Researcher: One phenylalanine on a target helix touches all three helices of this 72-residue minibinder. The target is a putative zinc-finger domain-containing protein from Pasteurellaceae, or possibly one domain of it.

Target sequence: MHCRQATRIISDSHERPLTLQEKVGLRLHLVTCPHCRNFKQNCGKLSQLMKEFAKNSKNKKAEVLSFRTNIASSIPLLKK

Starting binder: SPSKAEKIIEKIAKVLQPIIKTAFKKHSDKETIEISASILYSLYMKKGVSEKMAKGAAKKLREAMEEAFNAQ

Modeller: That residue is the target's Phe53. All structures and outcomes here are computed, and none has been confirmed by experiment. Each candidate is a mutated copy of the template, meaning the best binder so far, and is compared with it.

Researcher: The binder's Ser38 hydrogen-bonds to target Glu15. What is the verdict on S38F: tighter, looser, or the same?

Modeller: Looser, by prediction, so the template stays. The candidate has no reliable pose. Phenylalanine lacks the hydroxyl for that bond, and a bulky nonpolar ring probably suits a carboxylate poorly.

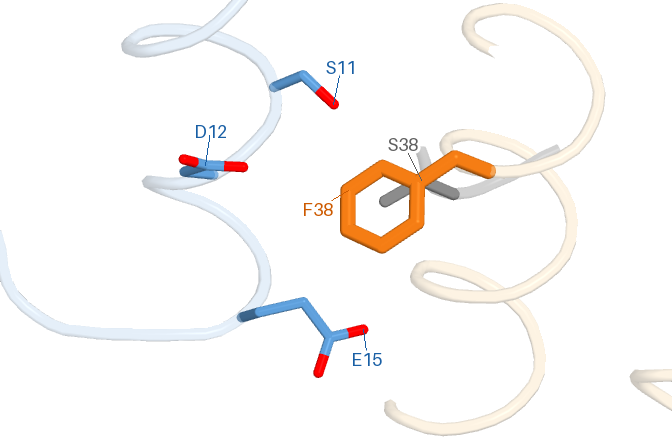
S38F near target Ser11, Asp12 and Glu15, with the old side chain gray, the new one orange and target residues blue. Dashes in these pictures mark polar contacts in a single prediction; the text goes by what most predictions agree on, which may be fewer bonds.

Researcher: On the binder's first helix, Pro18 touches target Asn42, while Ile19 lies against Phe39, Asn42, Cys43 and Leu46. Explain what P18H/I19N does to binding.

Modeller: It impairs predicted binding and is dropped. The new contacts are uncertain. A polar asparagine may fit that largely hydrophobic patch badly, but either mutation could be responsible.

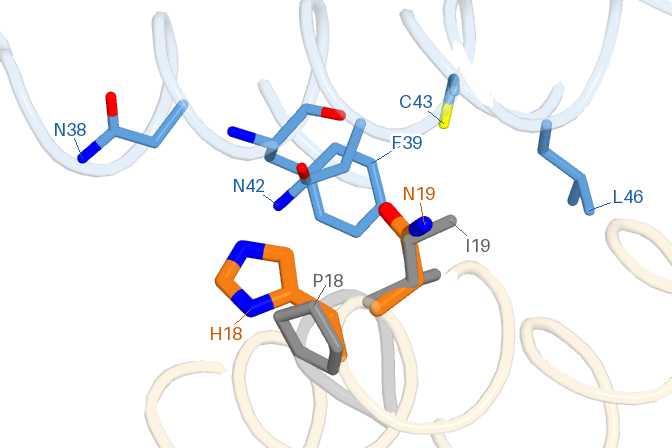
P18H/I19N overlaid on the template's pose, near target Phe39, Asn42, Cys43 and Leu46.

Researcher: Tyr44, on the binder's second helix, rests on target Met50 and Phe53. Is binding impaired by Y44A?

Modeller: Yes, it is predicted to be, so tyrosine stays. No dependable pose emerges, but a methyl group is presumably too small to cover those nonpolar side chains.

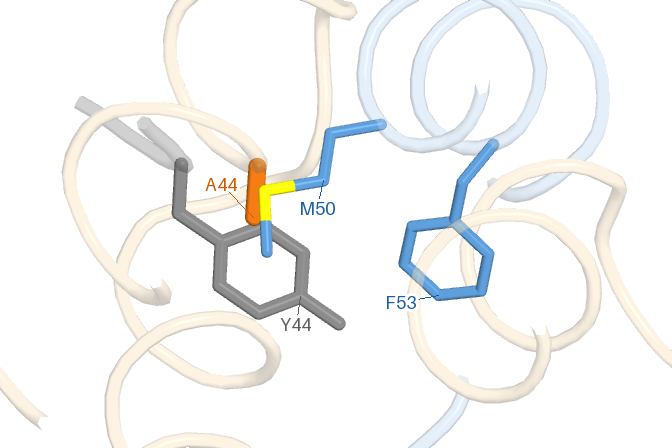
Y44A overlaid on the template's pose, beside target Met50 and Phe53.

Researcher: Ala5, early in the binder's first helix, only grazes target Phe53, Asn56 and Glu63. Does A5V make the binder stick better?

Modeller: No, modelled binding stays roughly where it was, and the template stands. Valine meets those residues and target Ser57, while binder Lys47 loses its hydrogen bond and packing with target Ser47. The gains and losses may cancel.

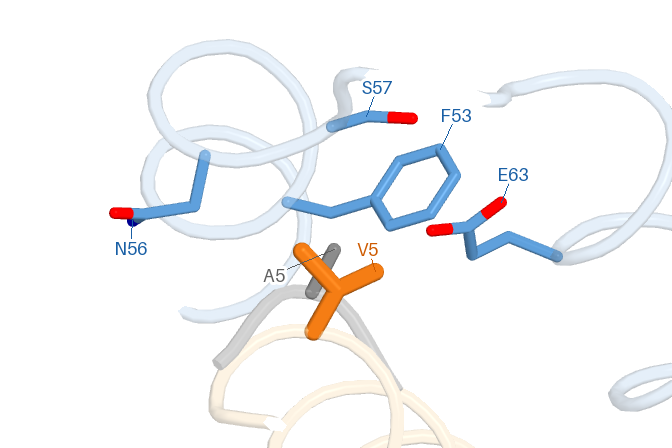
A5V among target Phe53, Asn56, Ser57 and Glu63.

Researcher: The binder's Val15 contacts target Asn42, Lys45, Leu46 and Leu49, and its Pro18 shares Asn42. Does V15R/P18Q weaken or strengthen binding?

Modeller: It weakens computed binding and is set aside. The placement is unclear. Arginine may be unwelcome beside the target's lysine and leucines, though its effect cannot be separated from the glutamine's.

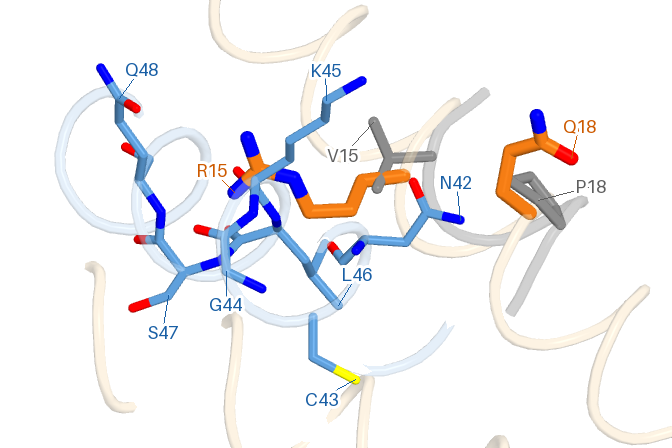
V15R/P18Q overlaid on the template's pose, near target Asn42, Lys45 and Leu46.

Researcher: Leu61, on the binder's third helix, just brushes target Phe67 and Ile71. What does L61Y do to binding?

Modeller: It is expected to weaken binding, so leucine remains. Without a trustworthy pose, I can only suggest that the larger ring and its hydroxyl fit poorly between the helices.

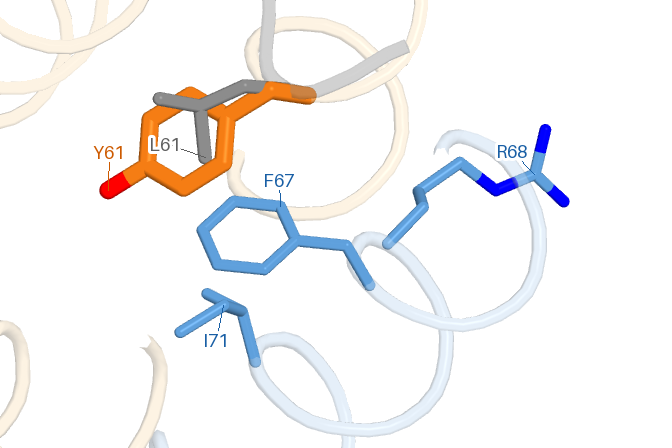
L61Y near target Phe67, Arg68 and Ile71.

Researcher: Back to binder Tyr44, against target Met50 and Phe53. Is Y44S tighter, looser, or the same?

Modeller: Looser in the prediction, and not kept. Its contacts cannot be assigned with confidence. Like alanine, serine probably offers too little nonpolar surface here.

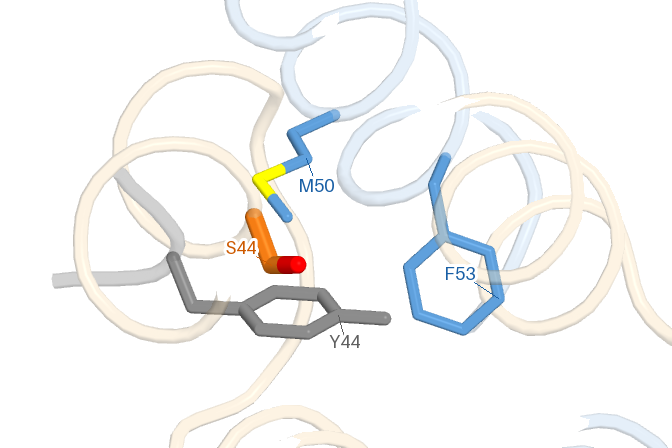
Y44S overlaid on the template's pose, beside target Met50 and Phe53.

Researcher: The binder's Val15 sits against target Asn42, Lys45, Leu46 and Leu49, and its Gln17 reaches target Leu78. Explain the effect of V15Q/Q17G.

Modeller: It impairs modelled binding and leaves the pose unsettled, so the template holds. Glutamine brings polarity to the leucines, and glycine tends to destabilize helices. Either could account for the result.

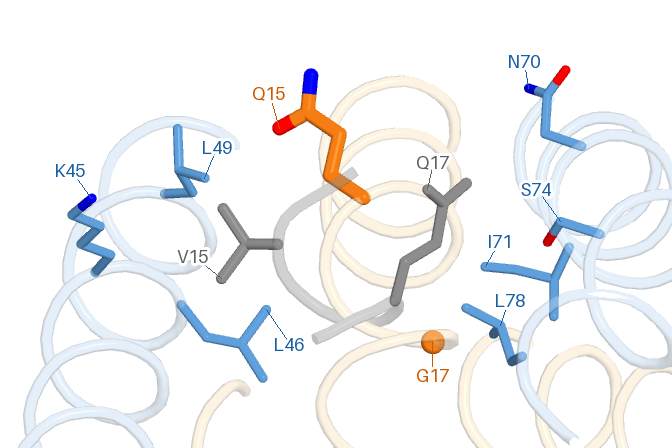
V15Q/Q17G overlaid on the template's pose, near target Lys45, Leu46, Leu49, Ser74 and Leu78.

Researcher: Ala23, on the binder's first helix, has no consistent target contact. Lys60, on the third, touches target Val64, Leu65 and the similarly charged Arg68. Is binding impaired by A23L/K60A?

Modeller: Not at all; predicted binding is greatly enhanced, and this becomes the template. Leu23 reaches target Phe39, and Ala60 sits against target Phe67 and Arg68. Binder Ile9 and Ala57 gain target Ser66 and Phe67 respectively, while binder Leu16 loses target Ile71. Added hydrophobic contact and relief of charge repulsion are both plausible, but neither mutation is isolated.

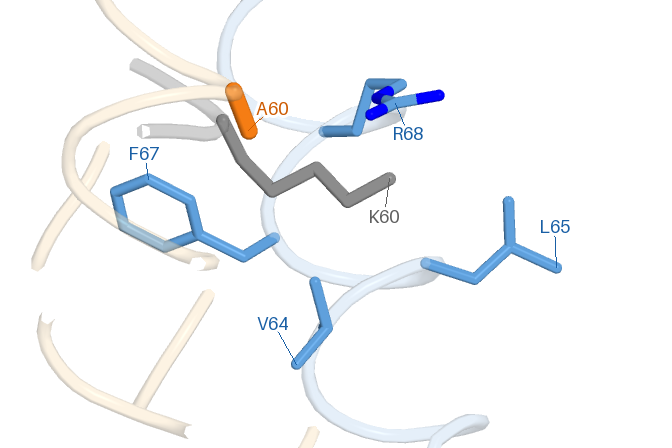
K60A near target Val64, Leu65, Phe67 and Arg68.

Researcher: His27, in a binder loop, leans on target Arg4 and hydrogen-bonds to it and to Thr7. In your view, does H27Y make the binder stick better?

Modeller: No, it makes computed binding worse, so histidine stays. Tyrosine still touches Arg4 and bonds to its backbone and to Thr7, so the local contacts hardly explain this. Elsewhere, binder Lys47 comes near target Lys51, a possible repulsion.

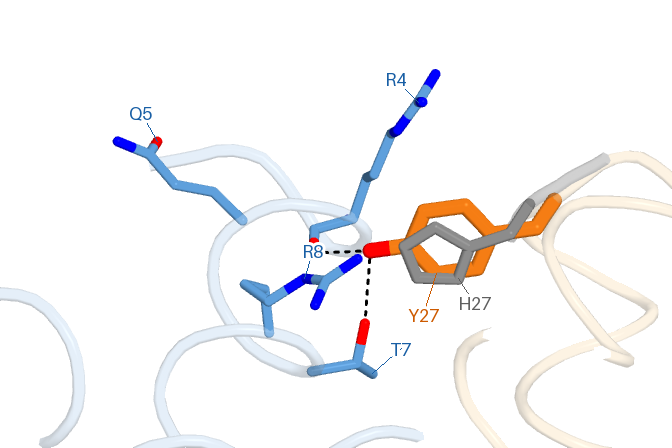
H27Y near target Arg4, Gln5, Thr7 and Arg8.

Researcher: Ile35, on the binder's second helix, lies against target Arg8, and Ala64, on the third, against target Ala72. Does I35S/A64E weaken or strengthen binding?

Modeller: It sharply weakens predicted binding and is discarded. There is no credible pose. Serine may give up packing, or glutamate may push a charge into a nonpolar contact; this pair alone cannot say which.

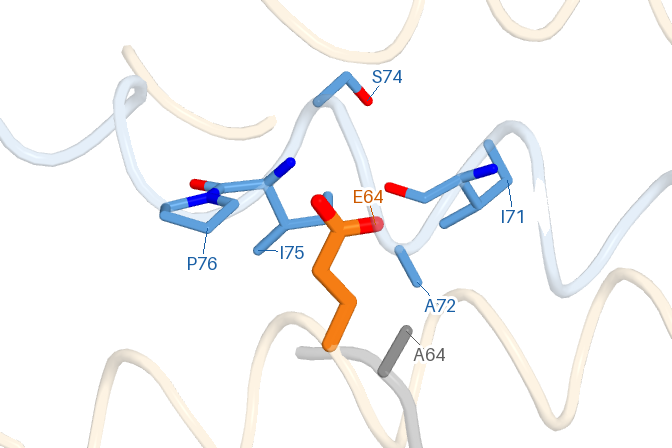
A64E overlaid on the template's pose, near target Ile71, Ala72 and Ile75.

Researcher: Binder Ile19 nestles among target Phe39, Asn42, Cys43 and Leu46. What does I19R do to binding?

Modeller: It weakens modelled binding severely, so isoleucine is retained. The arginine cannot be placed reliably. Together with the earlier candidate carrying asparagine, this suggests that the patch favors a nonpolar side chain.

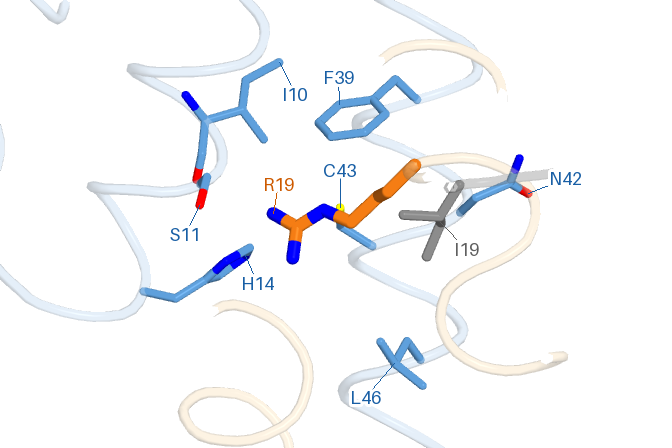
I19R overlaid on the template's pose, near target His14, Phe39, Asn42, Cys43 and Leu46.

Researcher: Ile9, on the binder's first helix, contacts target Phe53, Glu63, Ser66, Phe67 and Asn70. Your verdict on I9L: tighter, looser, or the same?

Modeller: Looser, as computed, and the template is unchanged. Leucine keeps Phe53, Glu63 and Phe67 but loses Ser66 and Asn70. The side chains are isomers, so where they branch probably matters to the fit.

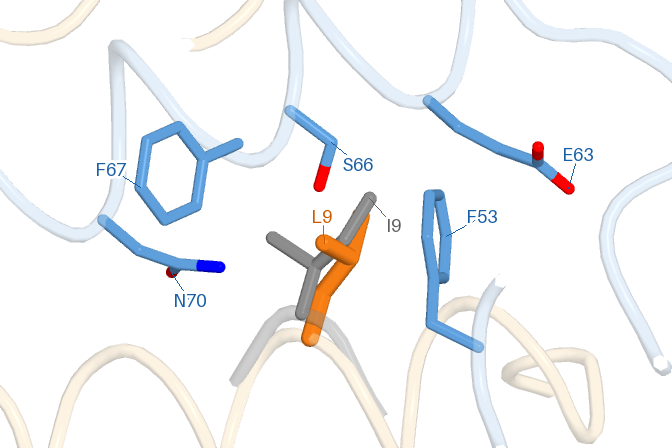
I9L among target Phe53, Glu63, Ser66, Phe67 and Asn70.

Researcher: Explain what I35S does alone, where the binder's isoleucine meets target Arg8.

Modeller: It greatly impairs predicted binding and is rejected. No convincing pose remains. This mutation is therefore enough for a large loss without A64E. Isoleucine likely covers the hydrocarbon part of the arginine, something a small, polar serine would do poorly.

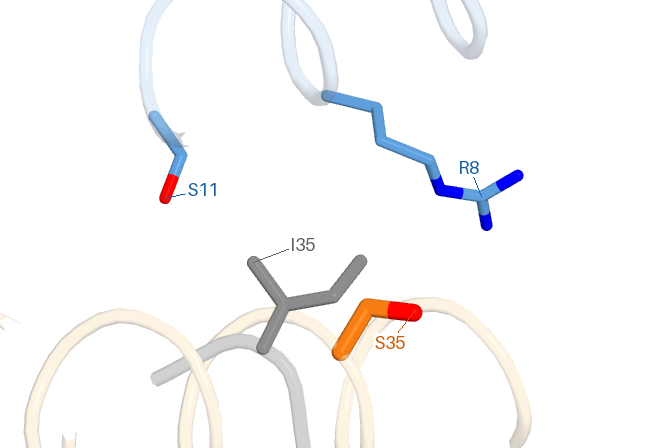
I35S beside target Arg8 and Ser11.

Researcher: Phe24, late in the binder's first helix, touches target Leu78 and Lys79. Is binding impaired by F24M?

Modeller: No, it is predicted to be enhanced, and this candidate becomes the template. Methionine keeps Leu78 and loses Lys79, so the contacts do not explain the gain. A flexible chain may simply settle more easily than a rigid ring.

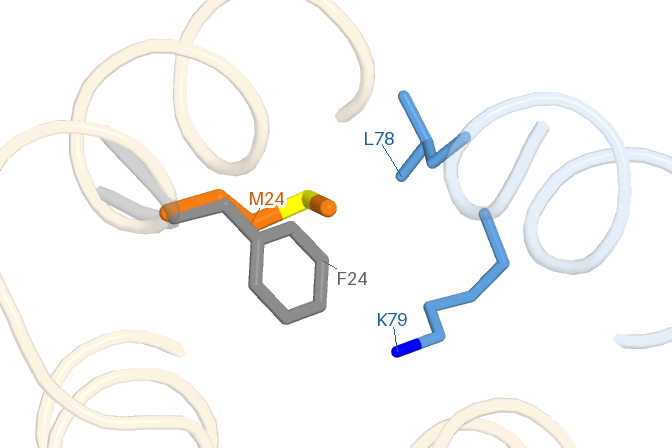
F24M beside target Leu78 and Lys79.

Researcher: Glu34, on the binder's second helix, forms a salt bridge with target Arg8. Does E34Q make the binder stick better?

Modeller: No, expected binding stays about level, and glutamate remains. Glutamine makes no lasting target contact, which suggests that the salt bridge adds little. Binder Ile35, against the same arginine, seems to matter much more.

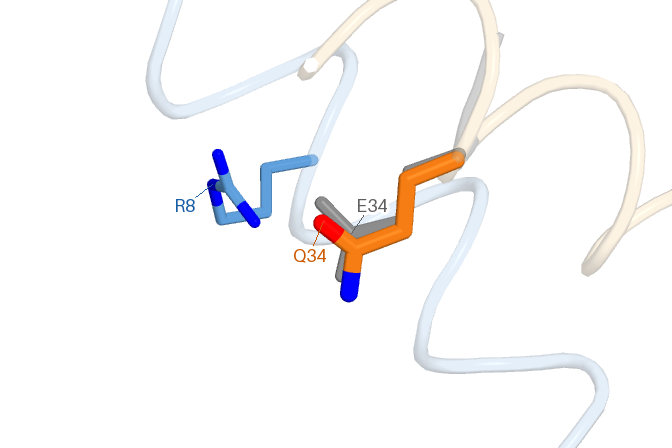
E34Q beside target Arg8.

Researcher: Lys26, at the end of the binder's first helix, touches target Cys3. Does K26F weaken or strengthen binding?

Modeller: It strengthens modelled binding and joins the template. Phenylalanine keeps Cys3 and adds target Arg4 and His35. Binder Ser42 gains packing with target Glu15, while binder Lys46 loses its hydrogen bond to the backbone of target His14. The broader ring probably helps, as may removing a positive charge near Arg4.

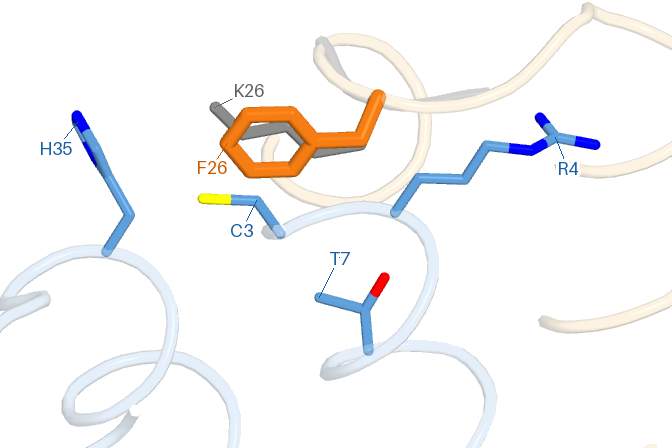
K26F near target Cys3, Arg4, Thr7 and His35.

Researcher: Binder Tyr44 rests on target Met50 and Phe53, and Ala57, on the binder's third helix, touches target Phe67. What does Y44V/A57I do to binding?

Modeller: Nothing notable; predicted binding holds steady, and the template stays. Val44 keeps only Met50, while Ile57 reaches both Phe53 and Phe67. Other contacts shift both ways: binder Lys46 regains its bond to target His14, for instance, and binder Leu43 loses Met50. Isoleucine may make up for the missing ring, or valine may suffice where alanine and serine do not.

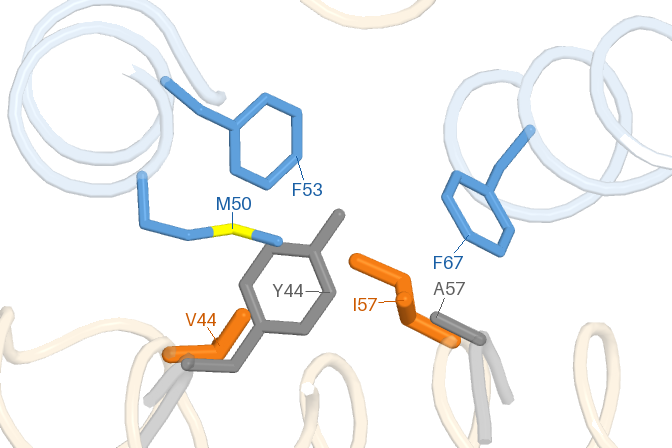
Y44V/A57I near target Met50, Phe53 and Phe67.

Researcher: Which design comes out best overall?

Modeller: The one carrying A23L/F24M/K26F/K60A. Its predicted binding is far better than the starting binder's, and its interface is modelled with confidence.

Final binder: SPSKAEKIIEKIAKVLQPIIKTLMKFHSDKETIEISASILYSLYMKKGVSEKMAKGAAKALREAMEEAFNAQ

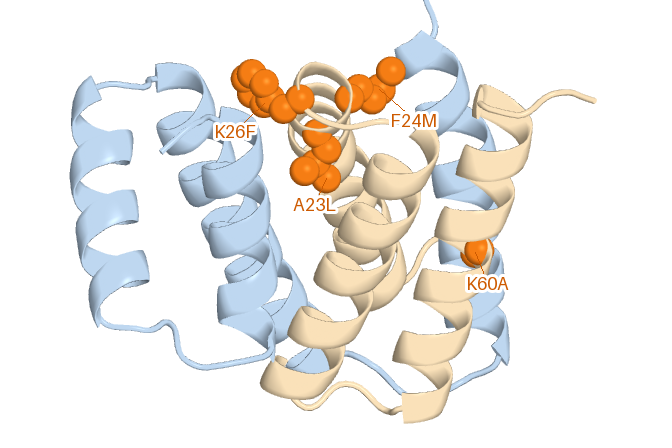
The whole final complex, with the target pale blue, the binder pale orange and the side chains of A23L/F24M/K26F/K60A as orange spheres.

Researcher: So what does this target want from a binder?

Modeller: The predictions favor a broad, well-fitted nonpolar face. On the binder's first helix, that means isoleucine at 9 against target Phe53 and Phe67, isoleucine at 19 against target Phe39 and Leu46, methionine over phenylalanine at 24, and phenylalanine over lysine at 26. Valine at 15, leucine at 23 and, on the third helix, alanine at 60 also look favorable, though only paired mutations support them. The second helix does best with isoleucine at 35 against target Arg8 and with nonpolar bulk over target Met50 and Phe53, supplied by Tyr44 or by Val44 with Ile57. Among the binder's polar residues, the predictions favor keeping His27 by target Arg4 and Thr7, and Ser38 by target Glu15, while the charge at 34 appears dispensable.

They disfavor polar or charged replacements at binder position 19 and probably 15, serine at 35, alanine or serine at 44, phenylalanine at 38, and tyrosine at 27 or 61. A positive charge beside target Arg68 is probably also best avoided. Shape appears to count alongside hydrophobicity, since even leucine for isoleucine at 9 lowers predicted binding.